# Nanobody design against an acyl-CoA dehydrogenase domain protein from Alphaproteobacteria

Target sequence: MVDAELSGVRRTGYRTQDGLRAASVSLTDVRLSSDALVGSAGAAFPLIEEVAHQGIAAVCAEMVGAMEEMHEQTVEYLKTRVQFGATLSKFQVLQHRAVDMLMAVEQARSMAMFATMMLGEKGSAERRRAMSAAKIQVGRSSRFVGQQAIQLHGGIGMTMDCKIGHYFKHATLLDLQFGGADLHLQELAEMGGLTPRVLPLPE

Starting nanobody, numbered sequentially along the chain: QVQLVESGGGLVQVGGSLRLSCVVSGSPFEVYAAGWYRQAPGKRREMVADILTRGRTFYAGSVKGRFTISRDNAKKTSYLQMNNVKPEDTGVYYCRLGPPNPYWGQGTQVTVSS

Predicted structure:
Amino acid sequence: MVDAELSGVRRTGYRTQDGLRAASVSLTDVRLSSDALVGSAGAAFPLIEEVAHQGIAAVCAEMVGAMEEMHEQTVEYLKTRVQFGATLSKFQVLQHRAVDMLMAVEQARSMAMFATMMLGEKGSAERRRAMSAAKIQVGRSSRFVGQQAIQLHGGIGMTMDCKIGHYFKHATLLDLQFGGADLHLQELAEMGGLTPRVLPLPE
Amino acid sequence: QVQLVESGGGLVQVGGSLRLSCVVSGSPFEVYAAGWYRQAPGKRREMVADILTRGRTFYAGSVKGRFTISRDNAKKTSYLQMNNVKPEDTGVYYCRLGPPNPYWGQGTQVTVSS
Repeated sequence: MVDAELSGVRRTGYRTQDGLRAASVSLTDVRLSSDALVGSAGAAFPLIEEVAHQGIAAVCAEMVGAMEEMHEQTVEYLKTRVQFGATLSKFQVLQHRAVDMLMAVEQARSMAMFATMMLGEKGSAERRRAMSAAKIQVGRSSRFVGQQAIQLHGGIGMTMDCKIGHYFKHATLLDLQFGGADLHLQELAEMGGLTPRVLPLPE
Repeated sequence: QVQLVESGGGLVQVGGSLRLSCVVSGSPFEVYAAGWYRQAPGKRREMVADILTRGRTFYAGSVKGRFTISRDNAKKTSYLQMNNVKPEDTGVYYCRLGPPNPYWGQGTQVTVSS
């Protein structure tokens, strides 16, 4: 662990698009006592990887929550908005698009639960495959659900009185954490496995 | 690697019944929503029915009450029971898994004759 106030530690703070705080950190000739060591000397990668996997599972779960909110608000919008003499929910084309959003949310939920379960997997290769598969699928669902939510809200989906834009921006930034879909797809191809084992959905 | 194989299509008389099957391999079928779409000559592919992973179903208005979608997760199969068929039901029927990034079968022809 490195104290941010030590000589040789330099931080460059900035905000992400969703208003969270972030920083770039540079370390130059930082001196630490042995008490600052976390874990075993020279064996940091397994610890870092385990923390990253926990981060992926948490990000996936939060992205599912954002997608659920976007879907719920879209359905409510379709049931209340009147155009062409009826609520939008009366038009089959729009009903089908809302169902497609729900399908994407359900698939993402299944993958996020799988990632969380696989945090306990002792086999590192199987755990890595699970994290990459979940990140890809949850990320793809998040993009689909967000784009559909914006399109189904029409012109007002771009206004500040609609929470859809907030949830979509938040989910998009979450998807960038721990690598995007393209990175994880490359990792799965290099590992020779593109489909993780899938556990049944909990009831 | 994921394969969807439709079967059960063919010729059926107006008012008759037909059952389509879609057998899925190379994926954990149970985590996907399944659906049936159709395309008449010169027309766009249209949704017929969807069944979600937990069994909730949705139908196009033109087939509601006549068609029933179901799934058997143990056999990795989705079914479309077509009852009281009409000439308008003629077309190629495709099974689907997803979205997002859906998988499609190659289709099976259904022809309704009078």

All structures and binding outcomes here were computational estimates, and none was measured.

## CDR2 and CDR3 along the target helices

The first variant changed L to K at position 52 and F to I at position 58, and came out far behind the starting design in the prediction. In CDR2, L52 had rested against the target's L102, M103 and E106, and F58 against its V99. No reliable binding pose was found. Putting a charge on this largely hydrophobic patch and shrinking the aromatic side chain could each have contributed.

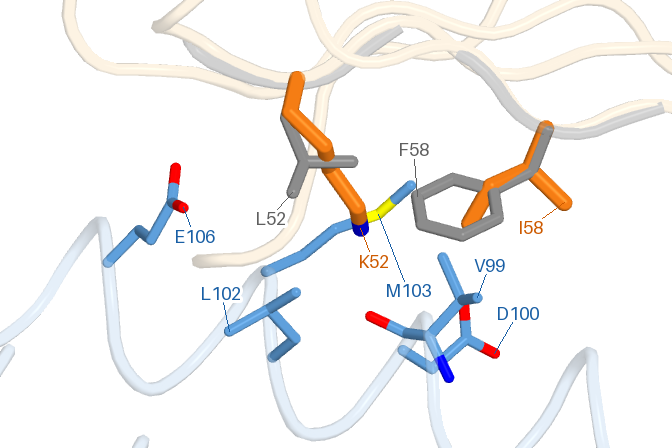
L to K at 52 and F to I at 58 near target V99, L102, M103 and E106, overlaid on the earlier pose, with old side chains gray, new ones orange and target residues blue. Here and below, any dashes link polar atoms that lie close in one sampled model; the discussion ignores those that don't recur across predictions.

Changing L to R at position 52 and P to E at position 100 was predicted to be very harmful, again leaving no dependable pose. The binder's P100, in CDR3, had nestled against target A104, R140, S141 and F144. Both changes replaced a nonpolar contact with a charged group, which may have been costly to bury.

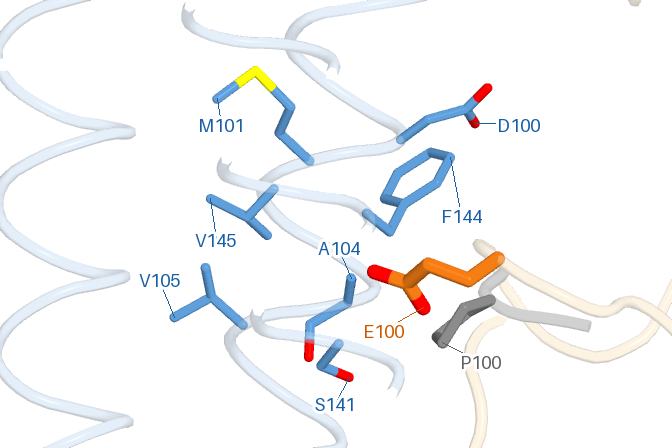
P to E at 100 near target A104, S141 and F144, overlaid on the earlier pose.

R to N at position 96 came out far behind in the prediction. This CDR3 arginine had formed a salt bridge with target D100, which a short, neutral asparagine could not reproduce. The variant could not be placed confidently, so it was unclear whether the lost bridge or a disturbed loop mattered more.

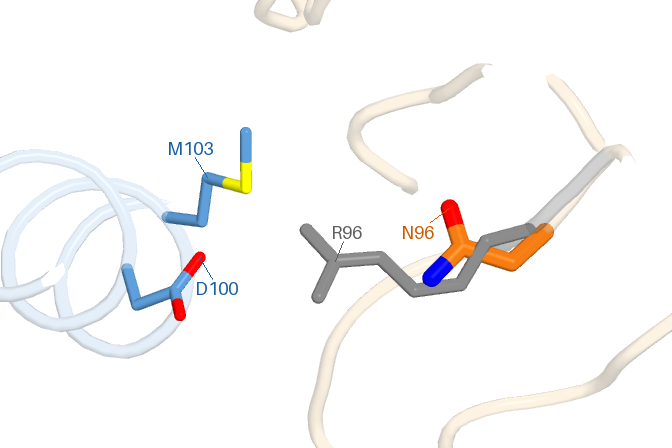
R to N at 96 near target D100 and M103, overlaid on the earlier pose.

A variant with P to I at position 99 and N to D at position 101 came out ahead in the prediction and became the best design so far. The binder's I99 kept proline's contacts with target D100, M103 and F144, added A104, and made a backbone hydrogen bond to Q107. Its D101 turned a simple contact with target R140 into a salt bridge. Either change could have supplied the gain. The pose shifted and the binder's R96 lost its salt bridge, so that pairing was evidently dispensable here.

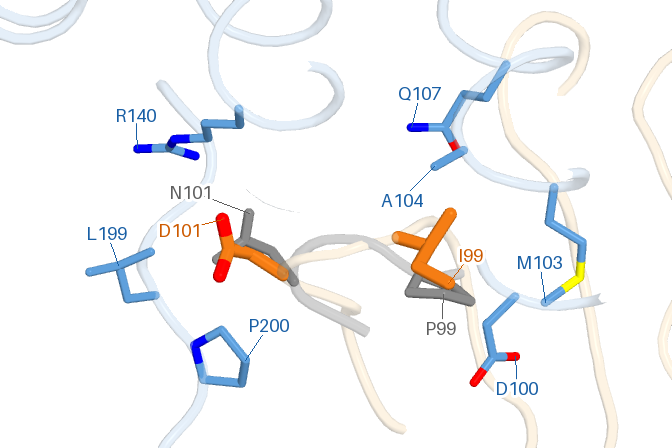
P to I at 99 and N to D at 101, with target D100, M103, A104, Q107 and R140.

## CDR3 beside the target's tail and Q107

On that new background, P to N at position 102 was predicted to be severely harmful. The proline had only grazed target P200, and the asparagine only grazed L199. Contacts did not explain the loss; proline may have been holding CDR3 in shape.

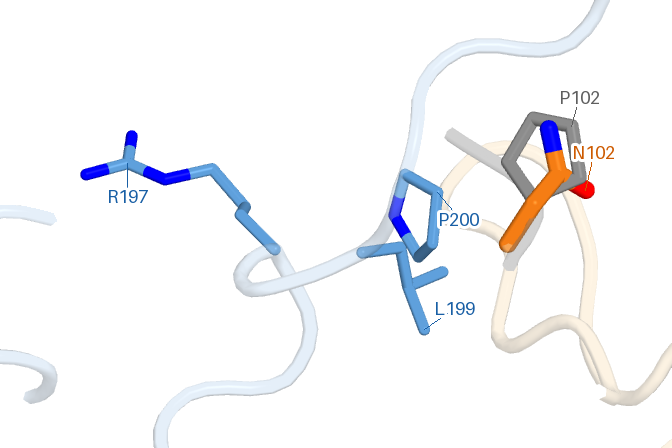
P to N at 102, with target R197, L199 and P200.

G to S at position 98 was predicted to be harmless. Serine made a hydrogen bond to target Q107, which glycine had scarcely reached, and the binder's R54 gained a salt bridge to target E106. These added polar contacts brought no clear benefit, perhaps because they merely replaced bonds to water, and the change was not kept.

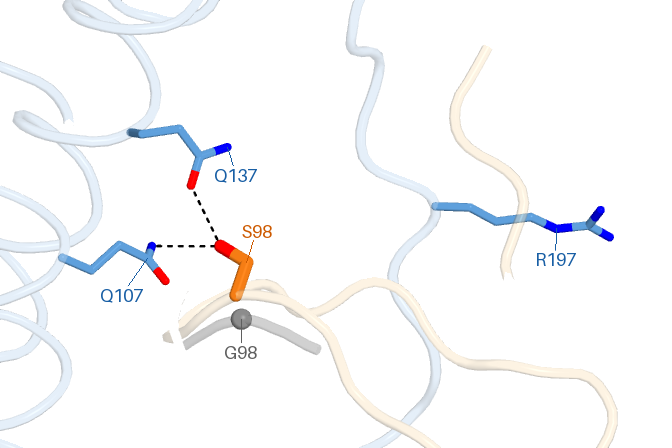
G to S at 98, with target Q107, Q137 and R197.

## The CDR loops around the central helix and tail

Changing G to F at position 26 and T to R at position 53 left the variant behind the best design so far in the prediction. F26, in CDR1, gained packing on target L194. However, the binder's T53 had packed on and hydrogen-bonded to target S110, which arginine hardly touched. The pose moved, and losing that close fit may have outweighed the new contact.

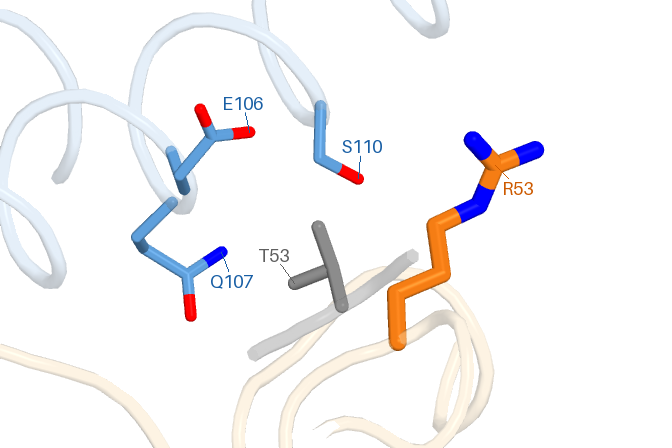
T to R at 53, with target E106, Q107 and S110.

D to I at position 50 with Y to W at position 103 came out level in the prediction and was not adopted. Isoleucine removed a negative charge close to target D100 and packed on V99 as well as M103. Meanwhile, tryptophan failed to keep the tyrosine's contact with target R197, and the pose shifted. A gain in CDR2 and a loss in CDR3 may have cancelled.

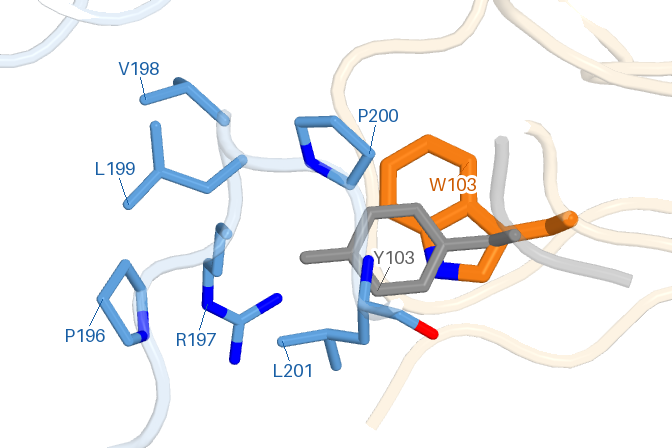
Y to W at 103, with the target's tail from P196 to L201.

R to M at position 56 was predicted to be harmful. Both side chains merely brushed target L102, so the contacts offered no explanation.

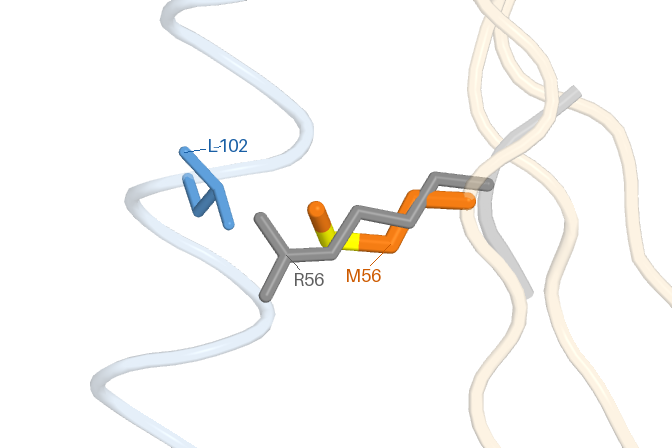
R to M at 56, with target L102.

The variant with Y to I at position 32 and R to D at position 54 also came out behind in the prediction. The CDR1 tyrosine had lain against target Q107 and Q137, whereas isoleucine barely reached Q107. At binder position 54, a like charge near target R109 was traded for another near E106. The pose shifted, and the backbone hydrogen bond from the binder's A33 to target Q107 disappeared. Poorer packing and repulsion were both plausible causes.

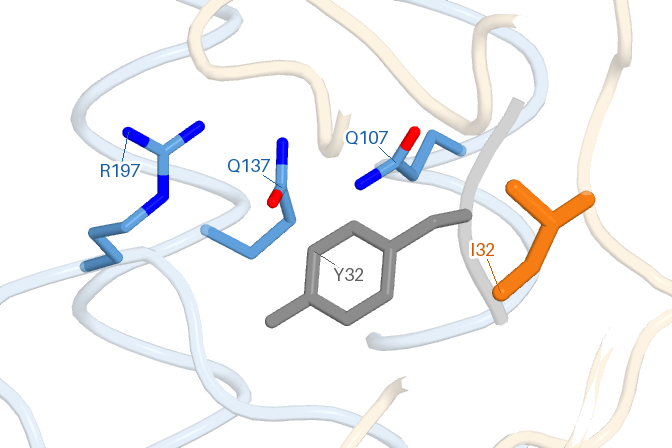
Y to I at 32, with target Q107, Q137 and R197.

Y to F at position 32 together with R to Y at position 56 was predicted to be very harmful. In a shifted pose, the binder's F32 sat on target F114 instead of Q107 and Q137, and its Y56 packed on L102 and E106. The binder's A33 lost its hold on target M103 and Q107, and V31 left M111. The new aromatic contacts apparently did not make up for displacing CDR1.

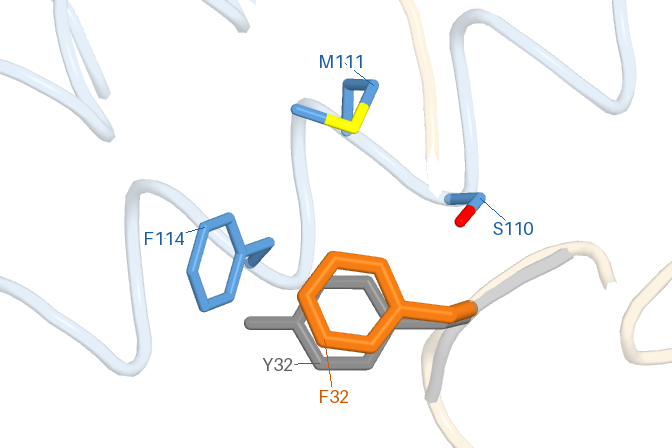
Y to F at 32, with target S110, M111 and F114 and the old binder overlaid on the new pose.

P to V at position 102 fell far behind in the prediction, with no reliable pose. Since the proline made so little contact with target P200, and polar and hydrophobic replacements had both fared badly, a role in shaping the loop seemed the likeliest reason.

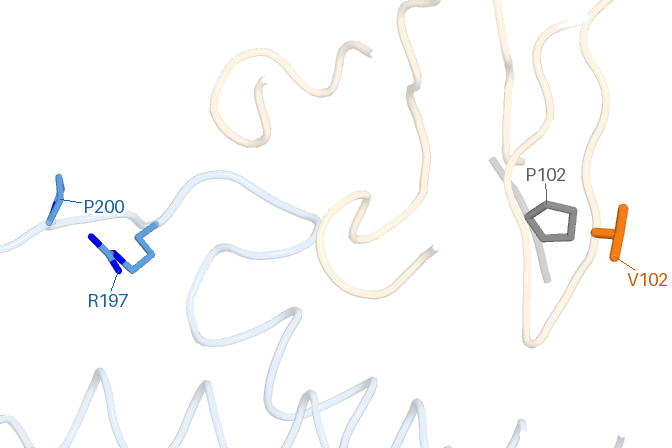
P to V at 102, with target R197 and P200.

Combining Y to I at position 32 with F to L at position 58 was predicted to be severely harmful and gave no trustworthy pose. It removed two aromatic rings, one lying on target Q107 and Q137 and the other on V99 and L102. Smaller aliphatic side chains may have covered these surfaces poorly, though neither change was tested alone.

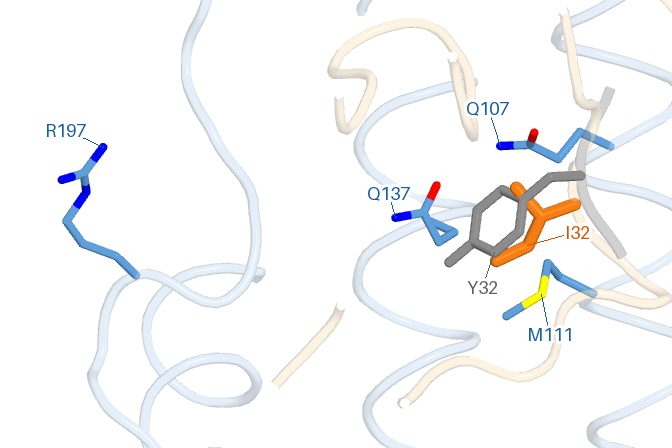
Y to I at 32, with target Q107, M111, Q137 and R197.

## CDR1 and CDR3 around target M103, Q107 and M111

V to L at position 31 was predicted to be helpful, and this variant became the best design so far. Valine had packed only on target M111, while the longer leucine also reached S110 and F114. This single change suggested that the patch rewarded fuller hydrophobic coverage.

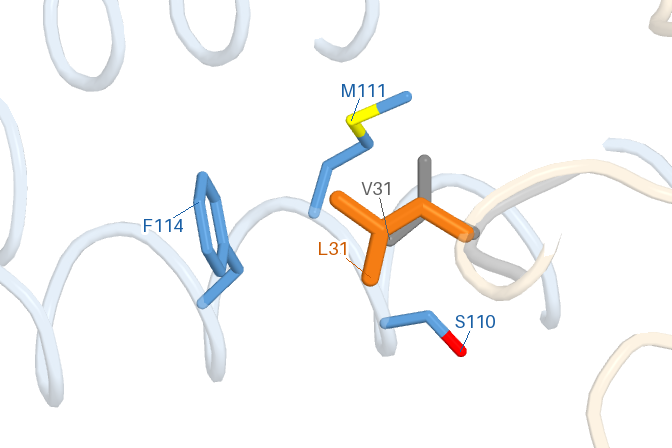
V to L at 31, with target S110, M111 and F114.

L to W at position 31 with R to H at position 54 came out about even in the prediction and was set aside. Tryptophan kept target M111 and F114, extended to R129, A130 and A133, and made backbone hydrogen bonds to Q107 and Q137. Histidine removed the like charge near target R109 and hydrogen-bonded to E106 and S110. But the pose moved, and the binder's Y32 and A33 lost contacts with target Q107, possibly offsetting those gains.

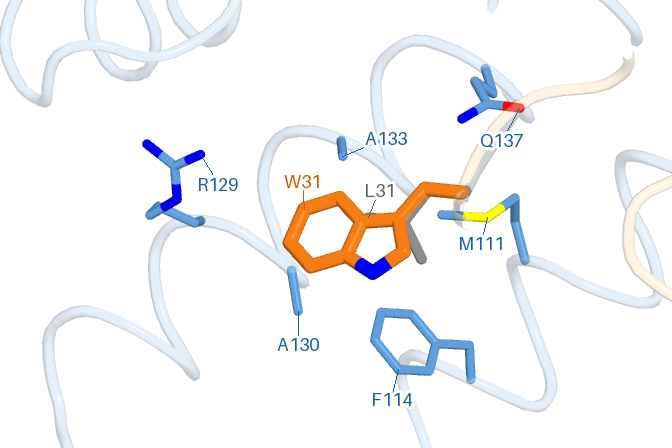
L to W at 31, with target M111, F114, R129, A130, A133 and Q137 and the old binder overlaid on the new pose.

A to L at position 33 was predicted to be harmless but no improvement, and was not carried forward on its own. Leucine kept the backbone hydrogen bond to target Q107 and added packing on M103. As the pose adjusted, the binder's L31 gained backbone hydrogen bonds to target Q107 and S110 but lost its packing on S110, and Y32 left M111. The exchange appeared roughly balanced.

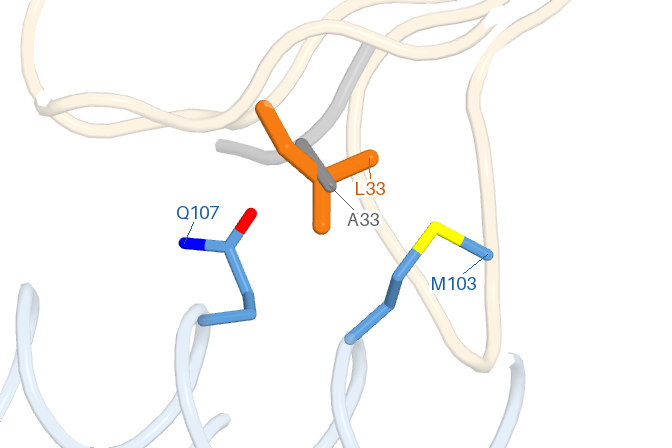
A to L at 33, with target M103 and Q107.

Pairing A to L at position 33 with I to Y at position 99 came out ahead in the prediction, and both changes were kept. The binder's L33 packed on target M103 and Q107. Its Y99 retained isoleucine's contacts with target D100, M103, A104 and F144, while the backbone hydrogen bond switched from Q107 to Q137. The binder's P100 also regained target S141. Because the change at 33 alone had been neutral, the gain probably came from tyrosine filling this site better, by itself or together with the leucine.

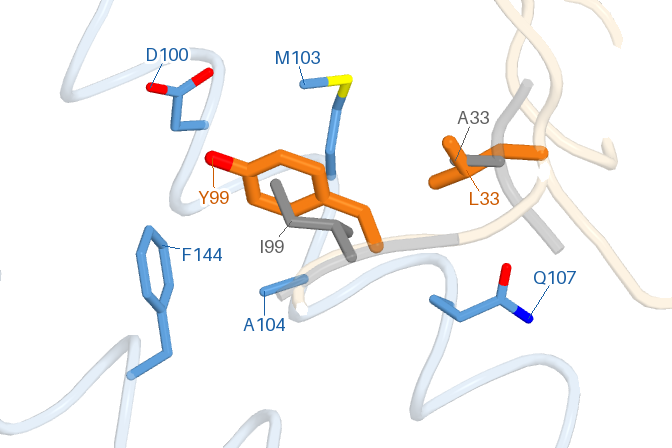
I to Y at 99 and A to L at 33, with target D100, M103, A104, Q107 and F144.

## What the predictions favored

That variant was the best overall, with a confidently modelled interface, and came out far ahead of the start in the prediction. It carried V to L at 31, A to L at 33, P to Y at 99 and N to D at 101.

Final sequence: QVQLVESGGGLVQVGGSLRLSCVVSGSPFELYLAGWYRQAPGKRREMVADILTRGRTFYAGSVKGRFTISRDNAKKTSYLQMNNVKPEDTGVYYCRLGYPDPYWGQGTQVTVSS

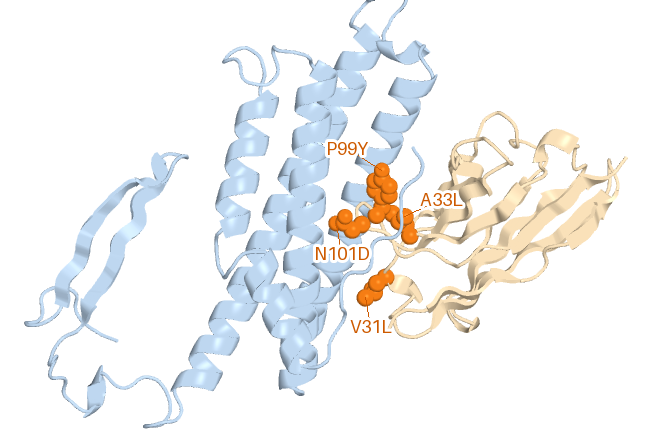
The final complex, with the target pale blue, the binder pale orange and the side chains that differ from the start as orange spheres.

The predictions favored nonpolar and aromatic coverage of the target's helices. Binder L31 covered target M111 and F114, L33 covered M103 and Q107, and Y99 and P100 lay against F144 and its neighbours. The binder also retained Y32 on target Q107, L52 on E106, and F58 on V99 and L102.

Polar anchors accompanied this packing: CDR1 backbone hydrogen bonds to target Q107 and S110, an acid at binder position 101 facing target R140, and binder T53 and R54 pairing with target E106. The binder's R44, R45, Y103 and W104 lay along the target's tail.

The predictions argued against replacing the binder's P102, R96 or R56, even though their contacts were faint or variable. With less certainty, because the changes came in pairs, they also disfavored charges at binder positions 52 and 100, arginine at 53, and replacing Y32 or F58. Extra contacts tended not to pay when CDR1 lost its hold on target Q107.